# Shaping a nanobody against a Leviviricetes coat protein

How does a binder grip a surface made mostly of β-strands, where long, charged arginines sit among small polar groups and a few hydrophobic side chains? That is the problem posed by this site on a Leviviricetes coat protein. Any polar group buried there gives up water and needs a new partner.

The binder is a 116-residue nanobody. All structures and effects on binding described here come from computer modelling, not measurement.

Target sequence: MLGNTLTFTVNGSAVTLTRIRDDNYSSEYRLRTTTDEYRAFVRNSNYADKKRPGRSVDRHQIEFTREVFPVAPATVSFIRKSYLTLENDKGDSVTEPVFMASALCNAATASTNALLTSVINNEA

Starting nanobody: EVQLVESGGGQVETGGSLRLSCQASGSTSSIDVIAWFRQRPGKEREFVATILTKSGSATYGSSVKGRFTISRDNAKSTVYLQMNSLKPEDTAVYYCYADNGKDFSWGQGTQVTVSS

A model of the two together, with the target as the first chain:
């Protein structure tokens, strides 16, 4: 079972979310202040692949979300969401999919978030 | 809606102890989490400890683990933070936080000052 907290470093500042809900397959974490709300979710599920009959796929997701509340005269929040999703065919290695996810994260954040910065500016 | 009131702060010498209280009022039976955060001078607010109200499971920040203990008294709707072996670095305003997934609340804070 995952622990009672998750900590994310947002631009050098540690943000610790506390677990507010869980079940056998998922957890939800939250920290809410007067200026923003952070949520994190960990979800584990599976599905039958419609395009490959007989293949079940295990799905794992970590979500980190921040709602930034408006400051007057603004009235609408900004929402920022990031997801990491791992999918593996049922019966496959449990280590190889982790290597794939790690490779993705490393590439995304390399060179002071160069790829993330390019993508948020609509470069492809 | 839940309201939180902290108490028990004060001045203490290095190596001393203090016990903080966080008393909750309002719809307290729906609270899922009670936590303590602190804000040291010139620093951002940081996590100290949390307790899940139903299971009593506690988790601590690394800087306080082994020295601080969080506990609860559900009959009094109160959560305690027992702070032992206090250091000057523990000087901060301590805030109580409650969260039920829908609503949240922060207390006003209680000052703890640890003198050398």
């Amino acid at each position: 079972m995952l622990g009672n907290t998750l900590t994310f470093t947002v631009n050098g500042s540690a943000v610790t979310l506390t677990r507010i809900r869980d079940d056998n397959y998922s957890s939800e974490y939250r920290l809410r202040t007067t200026t923003d709300e952070y949520r994190a979710f960990v979800r584990n599920s599976n599905y039958a692949d419609k395009k490959r009959p007989g293949r079940s796929v295990d799905r794992h997701q970590i979500e980190f979300t921040r709602e930034v509340f408006p400051v007057a005269p603004a009235t609408v929040s900004f929402i920022r969401k990031s997801y990491l999703t791992l999918e593996n065919d049922k019966g496959d290695s449990v280590t190889e999919p982790v290597f794939m996810a790690s490779a993705l994260c490393n590439a995304a954040t390399a060179s002071t978030n160069a790829l993330l910065t390019s993508v948020i500016n609509n470069e492809a | 809606e839940v309201q939180l009131v902290e108490s028990g702060g004060g001045q203490v010498e290095t190596g001393g102890s203090l016990r903080l209280s966080c008393q909750a009022s309002g719809s307290t039976s729906s609270i899922d989490v009670i936590a303590w955060f602190r804000q040291r001078p010139g620093k951002e607010r940081e996590f100290v400890a949390t307790i899940l109200t139903k299971s009593g499971s506690a988790t601590y920040g690394s800087s306080v683990k082994g020295r601080f203990t969080i506990s609860r008294d559900n009959a009094k709707s109160t959560v305690y933070l027992q702070m032992n072996s206090l250091k000057p670095e523990d000087t901060a305003v301590y805030y109580c936080y409650a969260d039920n997934g829908k609503d949240f609340s922060w207390g006003q804070g209680t000052q703890v000052t640890v003198s050398s």

Residues are numbered sequentially along each chain, not by an antibody convention. Each mutant is made from, and compared with, the best design so far, called the template.

## 1. K102Y

What happens when CDR3 trades a lysine for an aromatic ring?

Prediction: K102Y comes out level with the template, which is kept. The lysine only grazes target R30, and the tyrosine only grazes R21 and R30, so neither appears to contribute much. Elsewhere, binder E44 loses its hydrogen bond to target S13.

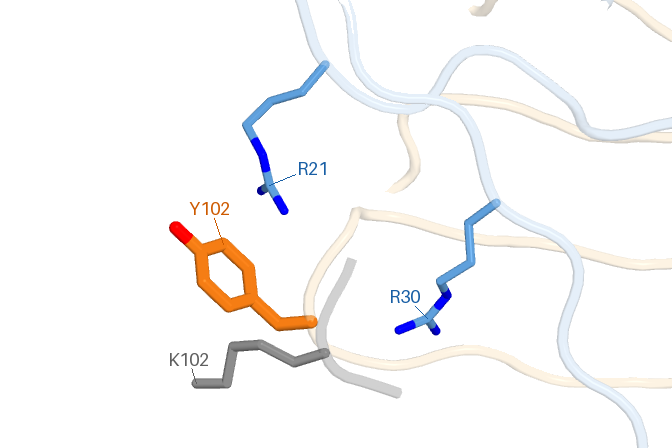
K102Y near target R21 and R30, with the old side chain gray, the new one orange and target residues blue. Each close-up shows one of several predicted models, with close polar atoms joined by dashes; the text goes by what most predictions agree on, which may be fewer bonds.

## 2. F104Y

What does a hydroxyl on this CDR3 ring do?

Prediction: F104Y comes out ahead and becomes the template. Phenylalanine rests against target R32. Tyrosine keeps that contact, reaches T33 and hydrogen-bonds to its backbone. The gain plausibly comes from adding a polar tip while preserving a flat face for the arginine.

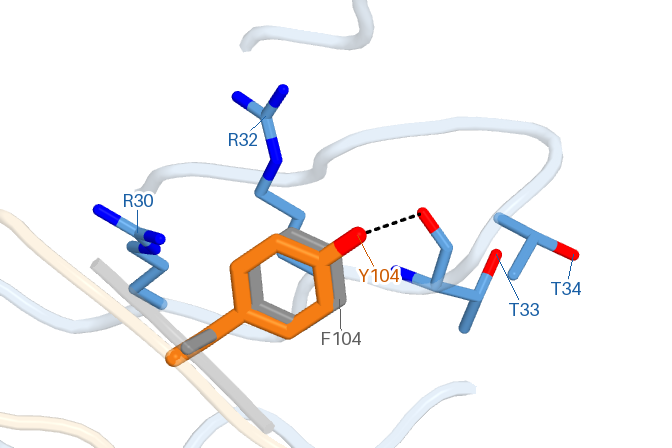
F104Y with target R30, R32, T33 and T34.

## 3. N100L

How does leucine fare in place of a CDR3 asparagine?

Prediction: N100L falls far behind, and the model finds no reliable binding arrangement. The asparagine has no consistent contact with the target, so lost contacts cannot explain this. It may help shape the loop.

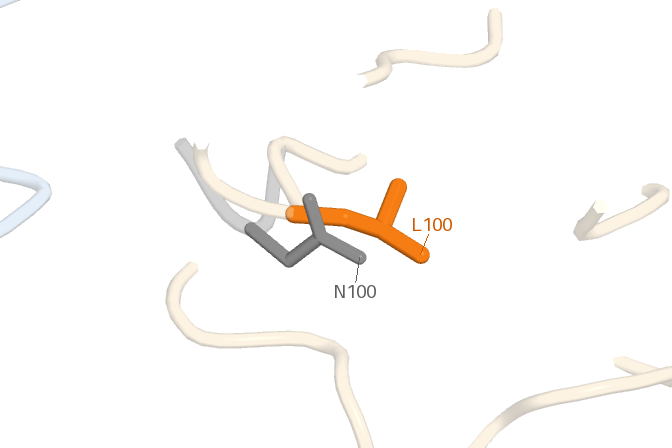
N100L, with no target residue near enough to be drawn.

## 4. L52Q

What follows when a CDR2 leucine becomes polar?

Prediction: The L52Q mutant comes out ahead and is carried forward. Leucine lies against target N4, whereas glutamine hydrogen-bonds to the backbone of R19. A flexible amide probably suits these polar surroundings better than a hydrocarbon.

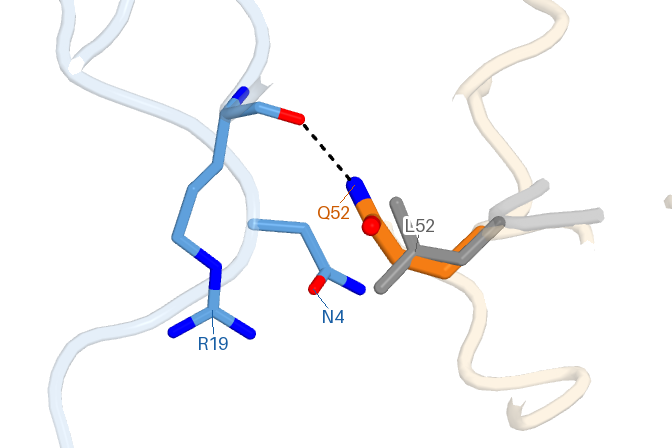
L52Q with target N4 and R19.

## 5. T59I

What if a CDR2 threonine gives way to isoleucine?

Prediction: T59I lands far behind, with no dependable model of the complex. Threonine hydrogen-bonds to target N4. Isoleucine is similarly branched but bulkier and lacks the hydroxyl, suggesting that this spot needs a small polar group.

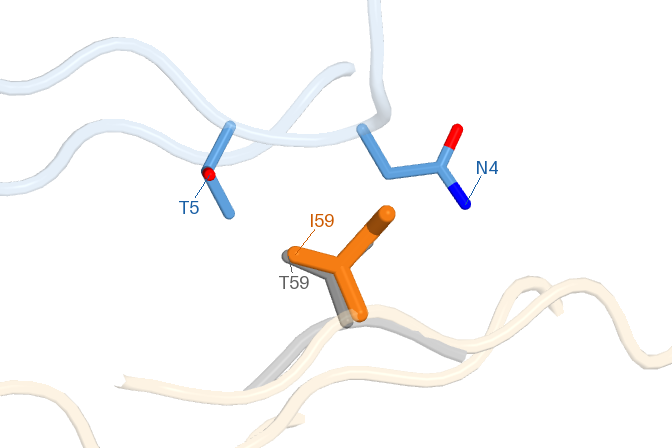
T59I with target N4 and T5.

## 6. G101Y

How does a large ring fare at this CDR3 glycine?

Prediction: G101Y comes out behind. Glycine merely brushes target I20, R21, R30 and R39. Tyrosine presses against I20, R21 and E28 and hydrogen-bonds to R21, while its backbone bonds to R30. These added contacts do not explain the setback, though the ring might strain the loop.

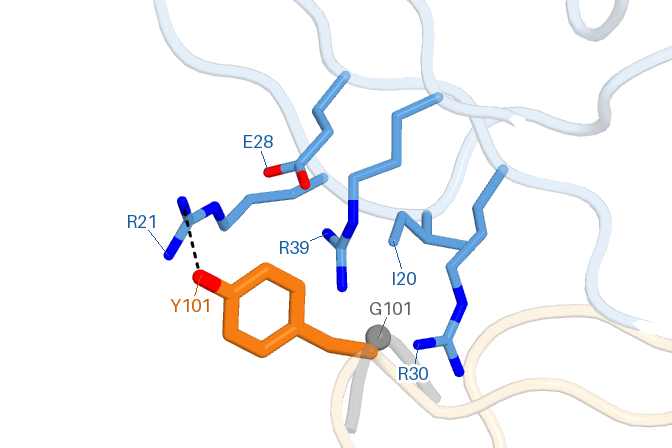
G101Y with target I20, R21, E28, R30 and R39.

## 7. G101S

And serine at the same position?

Prediction: G101S draws level, so glycine stays. Serine contacts target I20 and, like tyrosine, makes a hydrogen bond to R21 and a backbone bond to R30. Binder D32 also settles against I20. The smaller side chain seems easier to accommodate, but the new bonds bring no net benefit.

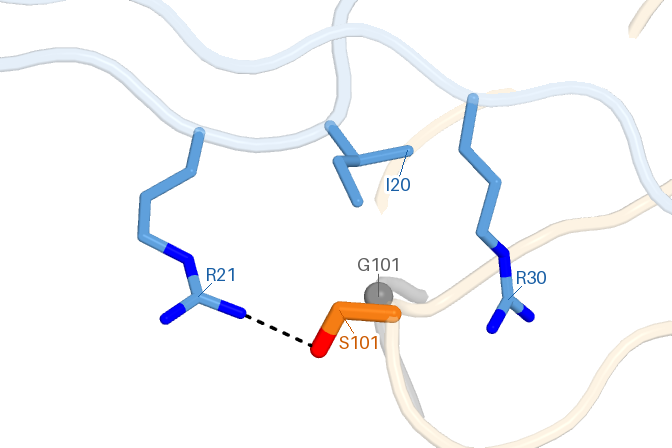
G101S with target I20, R21 and R30.

## 8. Q52Y

What does tyrosine do in place of the CDR2 glutamine?

Prediction: Q52Y finishes behind the template. The hydrogen bond to the target's R19 backbone disappears. Tyrosine instead lies along R19 through D22, bonding to D22 and its backbone. Binder K54 gains a salt bridge and a hydrogen bond with D22, and binder D32 meets target I20. One well-placed bond may be worth more than this broader set, whose polar groups must shed water.

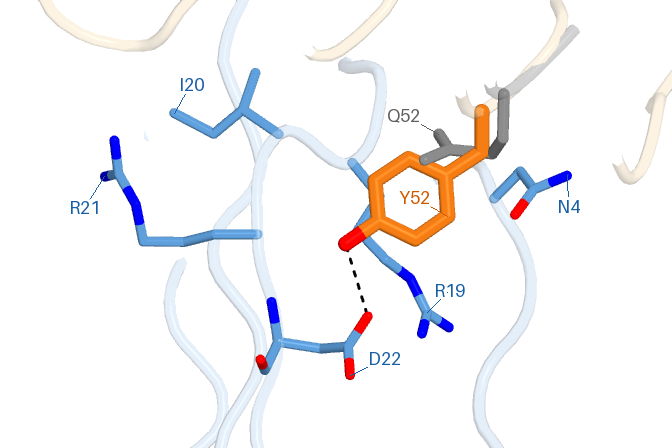
Q52Y with target N4, R19, I20, R21 and D22.

## 9. A58N and Y104Q

What comes of placing amides in both CDR2 and CDR3?

Prediction: Together, A58N and Y104Q come out far behind. Binder position 58 only skims target N4, before and after. Q104 keeps tyrosine's contact with target R32 but loses T33, while binder D32 gains contact with target I20. Losing the ring is a plausible cause, although neither replacement is tested alone.

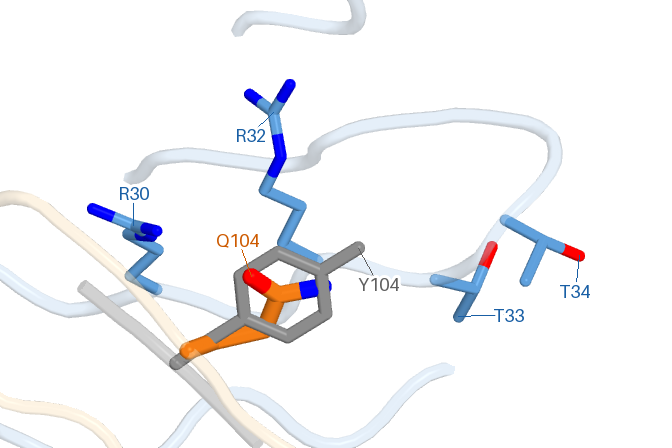
Y104Q with target R30, R32, T33 and T34.

## 10. V33H and Y97I

How does histidine in CDR1 combine with isoleucine in CDR3?

Prediction: V33H with Y97I trails far behind, yielding no trustworthy docked structure. In the template, V33 touches target T18, while Y97 lies against L31 and hydrogen-bonds to the R32 backbone. Histidine adds polar bulk and isoleucine cannot make that bond, but their effects cannot be separated.

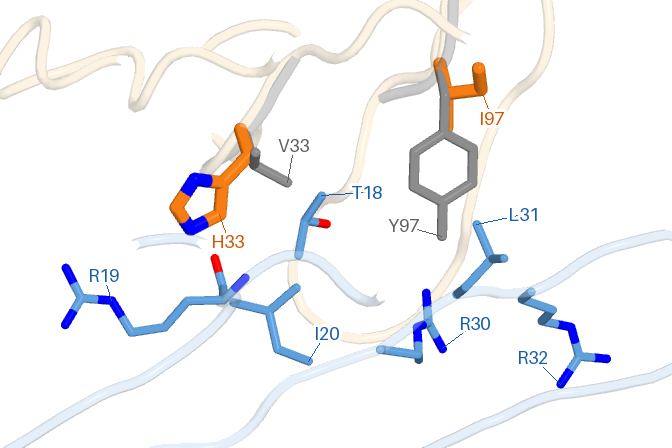
V33H and Y97I laid onto the template's pose, with target T18, R19, I20, R30, L31 and R32.

## 11. Y104D

What does a negative charge do at this CDR3 position?

Prediction: Y104D comes out far behind, and its placement on the target becomes uncertain. Tyrosine covers target R32 and T33. Aspartate might seem a natural partner for arginine, but it is short and costly to bury. Taken with the phenylalanine and glutamine results, this suggests that an aromatic surface matters here.

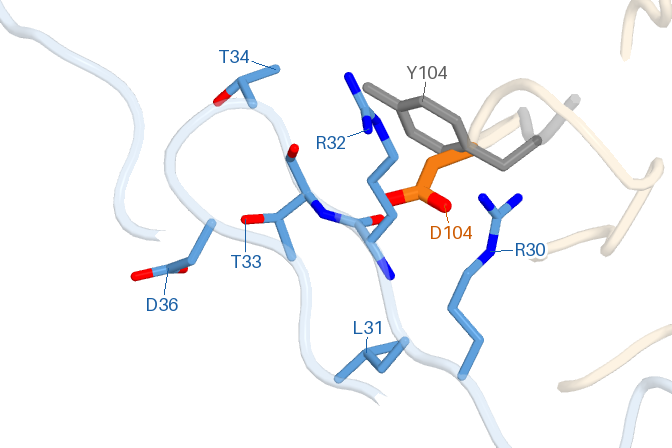
Y104D laid onto the template's pose, with target R30, L31, R32, T33, T34 and D36.

## 12. S57G

What happens when a CDR2 serine loses its side chain?

Prediction: S57G puts the mutant behind. Serine hydrogen-bonds to target N4, which glycine can do only through its backbone. The missing hydroxyl, a looser loop or both could be responsible.

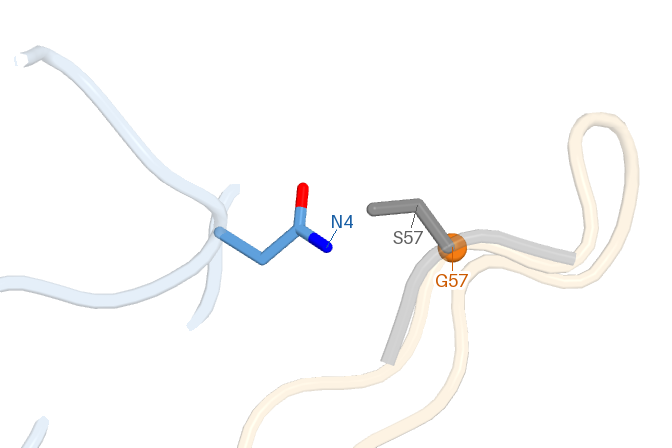
S57G with target N4.

## 13. V33W and T50I

What do larger hydrophobic residues in CDR1 and CDR2 bring?

Prediction: The V33W and T50I pair comes out behind. Both positions keep their contact with target T18. Isoleucine also reaches N4 and T5, and tryptophan hydrogen-bonds to the R19 backbone. Binder Q52 loses its own bond there and turns to N4, while binder E44 loses its bond to S13. The combined bulk may displace useful interactions.

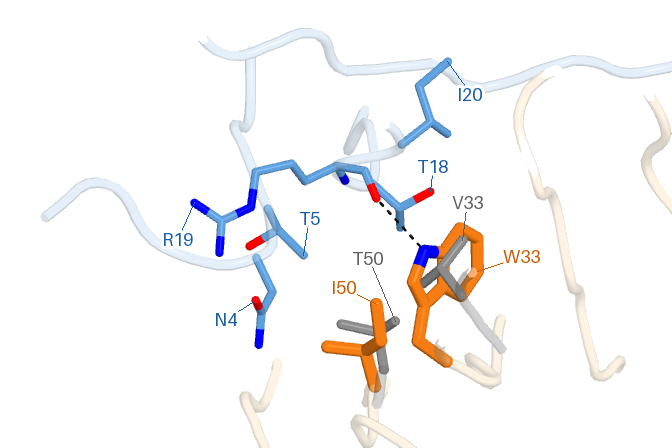
V33W and T50I with target N4, T5, T18, R19 and I20.

## 14. T59I and D103T

How does the CDR2 isoleucine fare alongside a threonine in CDR3?

Prediction: T59I with D103T ends far behind, without a credible bound arrangement. In the template, T59 hydrogen-bonds to target N4, and the D103 backbone bonds to R30. T59I alone has the same outcome, so little can be learned about D103T.

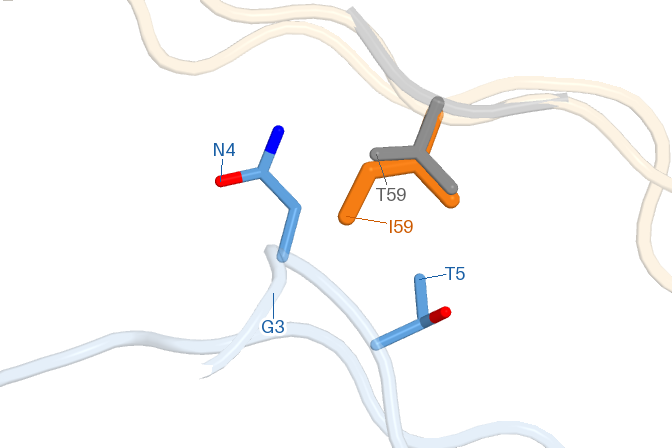
T59I laid onto the template's pose, with target G3, N4 and T5.

## 15. A35S and Y97S

What results from serines in both CDR1 and CDR3?

Prediction: A35S and Y97S come out ahead together, giving a new template. Binder position 35 still only grazes target T18. S97 has no lasting target contact, giving up tyrosine's hold on L31 and the R32 backbone. Binder Y104 now spreads across R30 and L31 and leaves T33. Binder D32 gains target I20, while V33 loses T18. Removing one ring may let the other settle, but neither replacement can be credited alone.

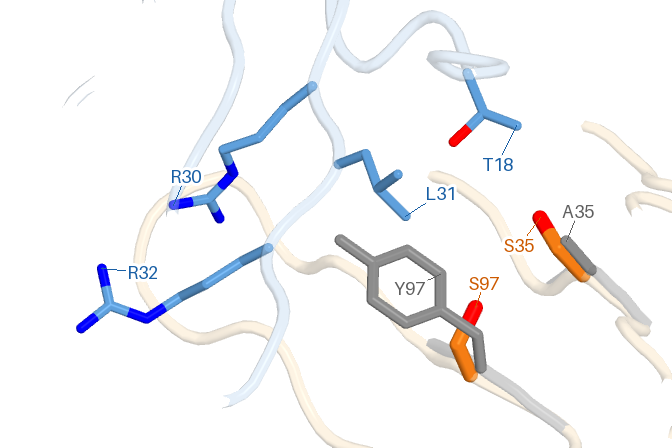
A35S and Y97S with target T18, R30, L31 and R32.

## 16. S35R

What if that CDR1 serine becomes arginine?

Prediction: With S35R the mutant drops far behind, and no convincing complex emerges. Serine sits just within reach of target T18. Arginine probably crowds this space and brings positive charge near target R30.

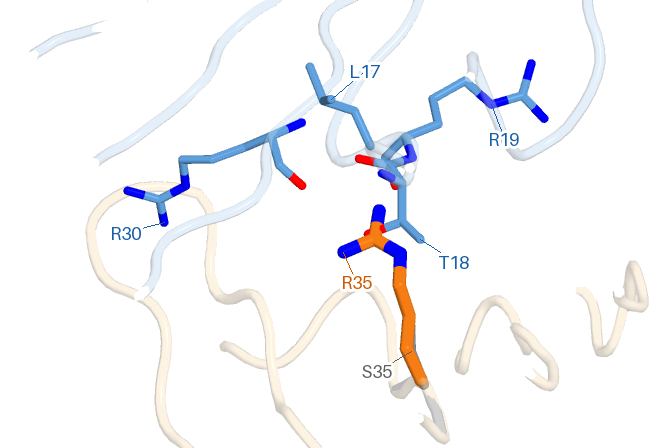
S35R laid onto the template's pose, with target L17, T18, R19 and R30.

## What does this target want from a binder?

The best design is mutant 15, carrying A35S, L52Q, Y97S and F104Y. It comes out far ahead of the starting nanobody in the prediction, with a confidently modelled interface.

Final sequence: EVQLVESGGGQVETGGSLRLSCQASGSTSSIDVISWFRQRPGKEREFVATIQTKSGSATYGSSVKGRFTISRDNAKSTVYLQMNSLKPEDTAVYYCSADNGKDYSWGQGTQVTVSS

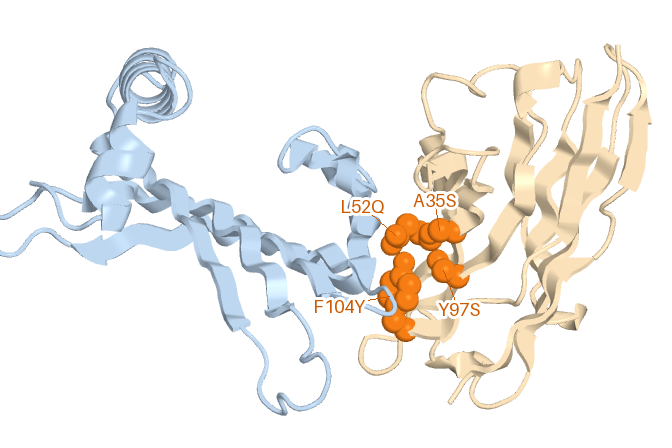
The whole final complex, with the target pale blue, the binder pale orange and side chains changed from the start as orange spheres.

In CDR2, the predictions favor modest polar side chains. Binder S57 and T59 hydrogen-bond to target N4, and Q52 bonds to the R19 backbone. In CDR3, they favor an aromatic residue at 104, where tyrosine covers target R30, L31 and R32. They also favor small residues at binder positions 35 and 97, as a pair, and glycine or serine at 101.

Several contacts persist without being tested by replacement. Binder F37 and W106 pack against target L31, with W106 also bonding to the R32 backbone. Binder F47 covers target T5 and T16, and binder D99 forms a salt bridge with R30.

The predictions argue against isoleucine at binder position 59, leucine at 100, glycine at 57, aspartate at 104, arginine at 35, tyrosine at 52 or 101, and extra bulk at 33 and 50 together. Added contacts alone are a poor guide: the models favor a ring lying across the target's R30–R32 stretch and compact hydrogen-bonding partners around its N4 and R19.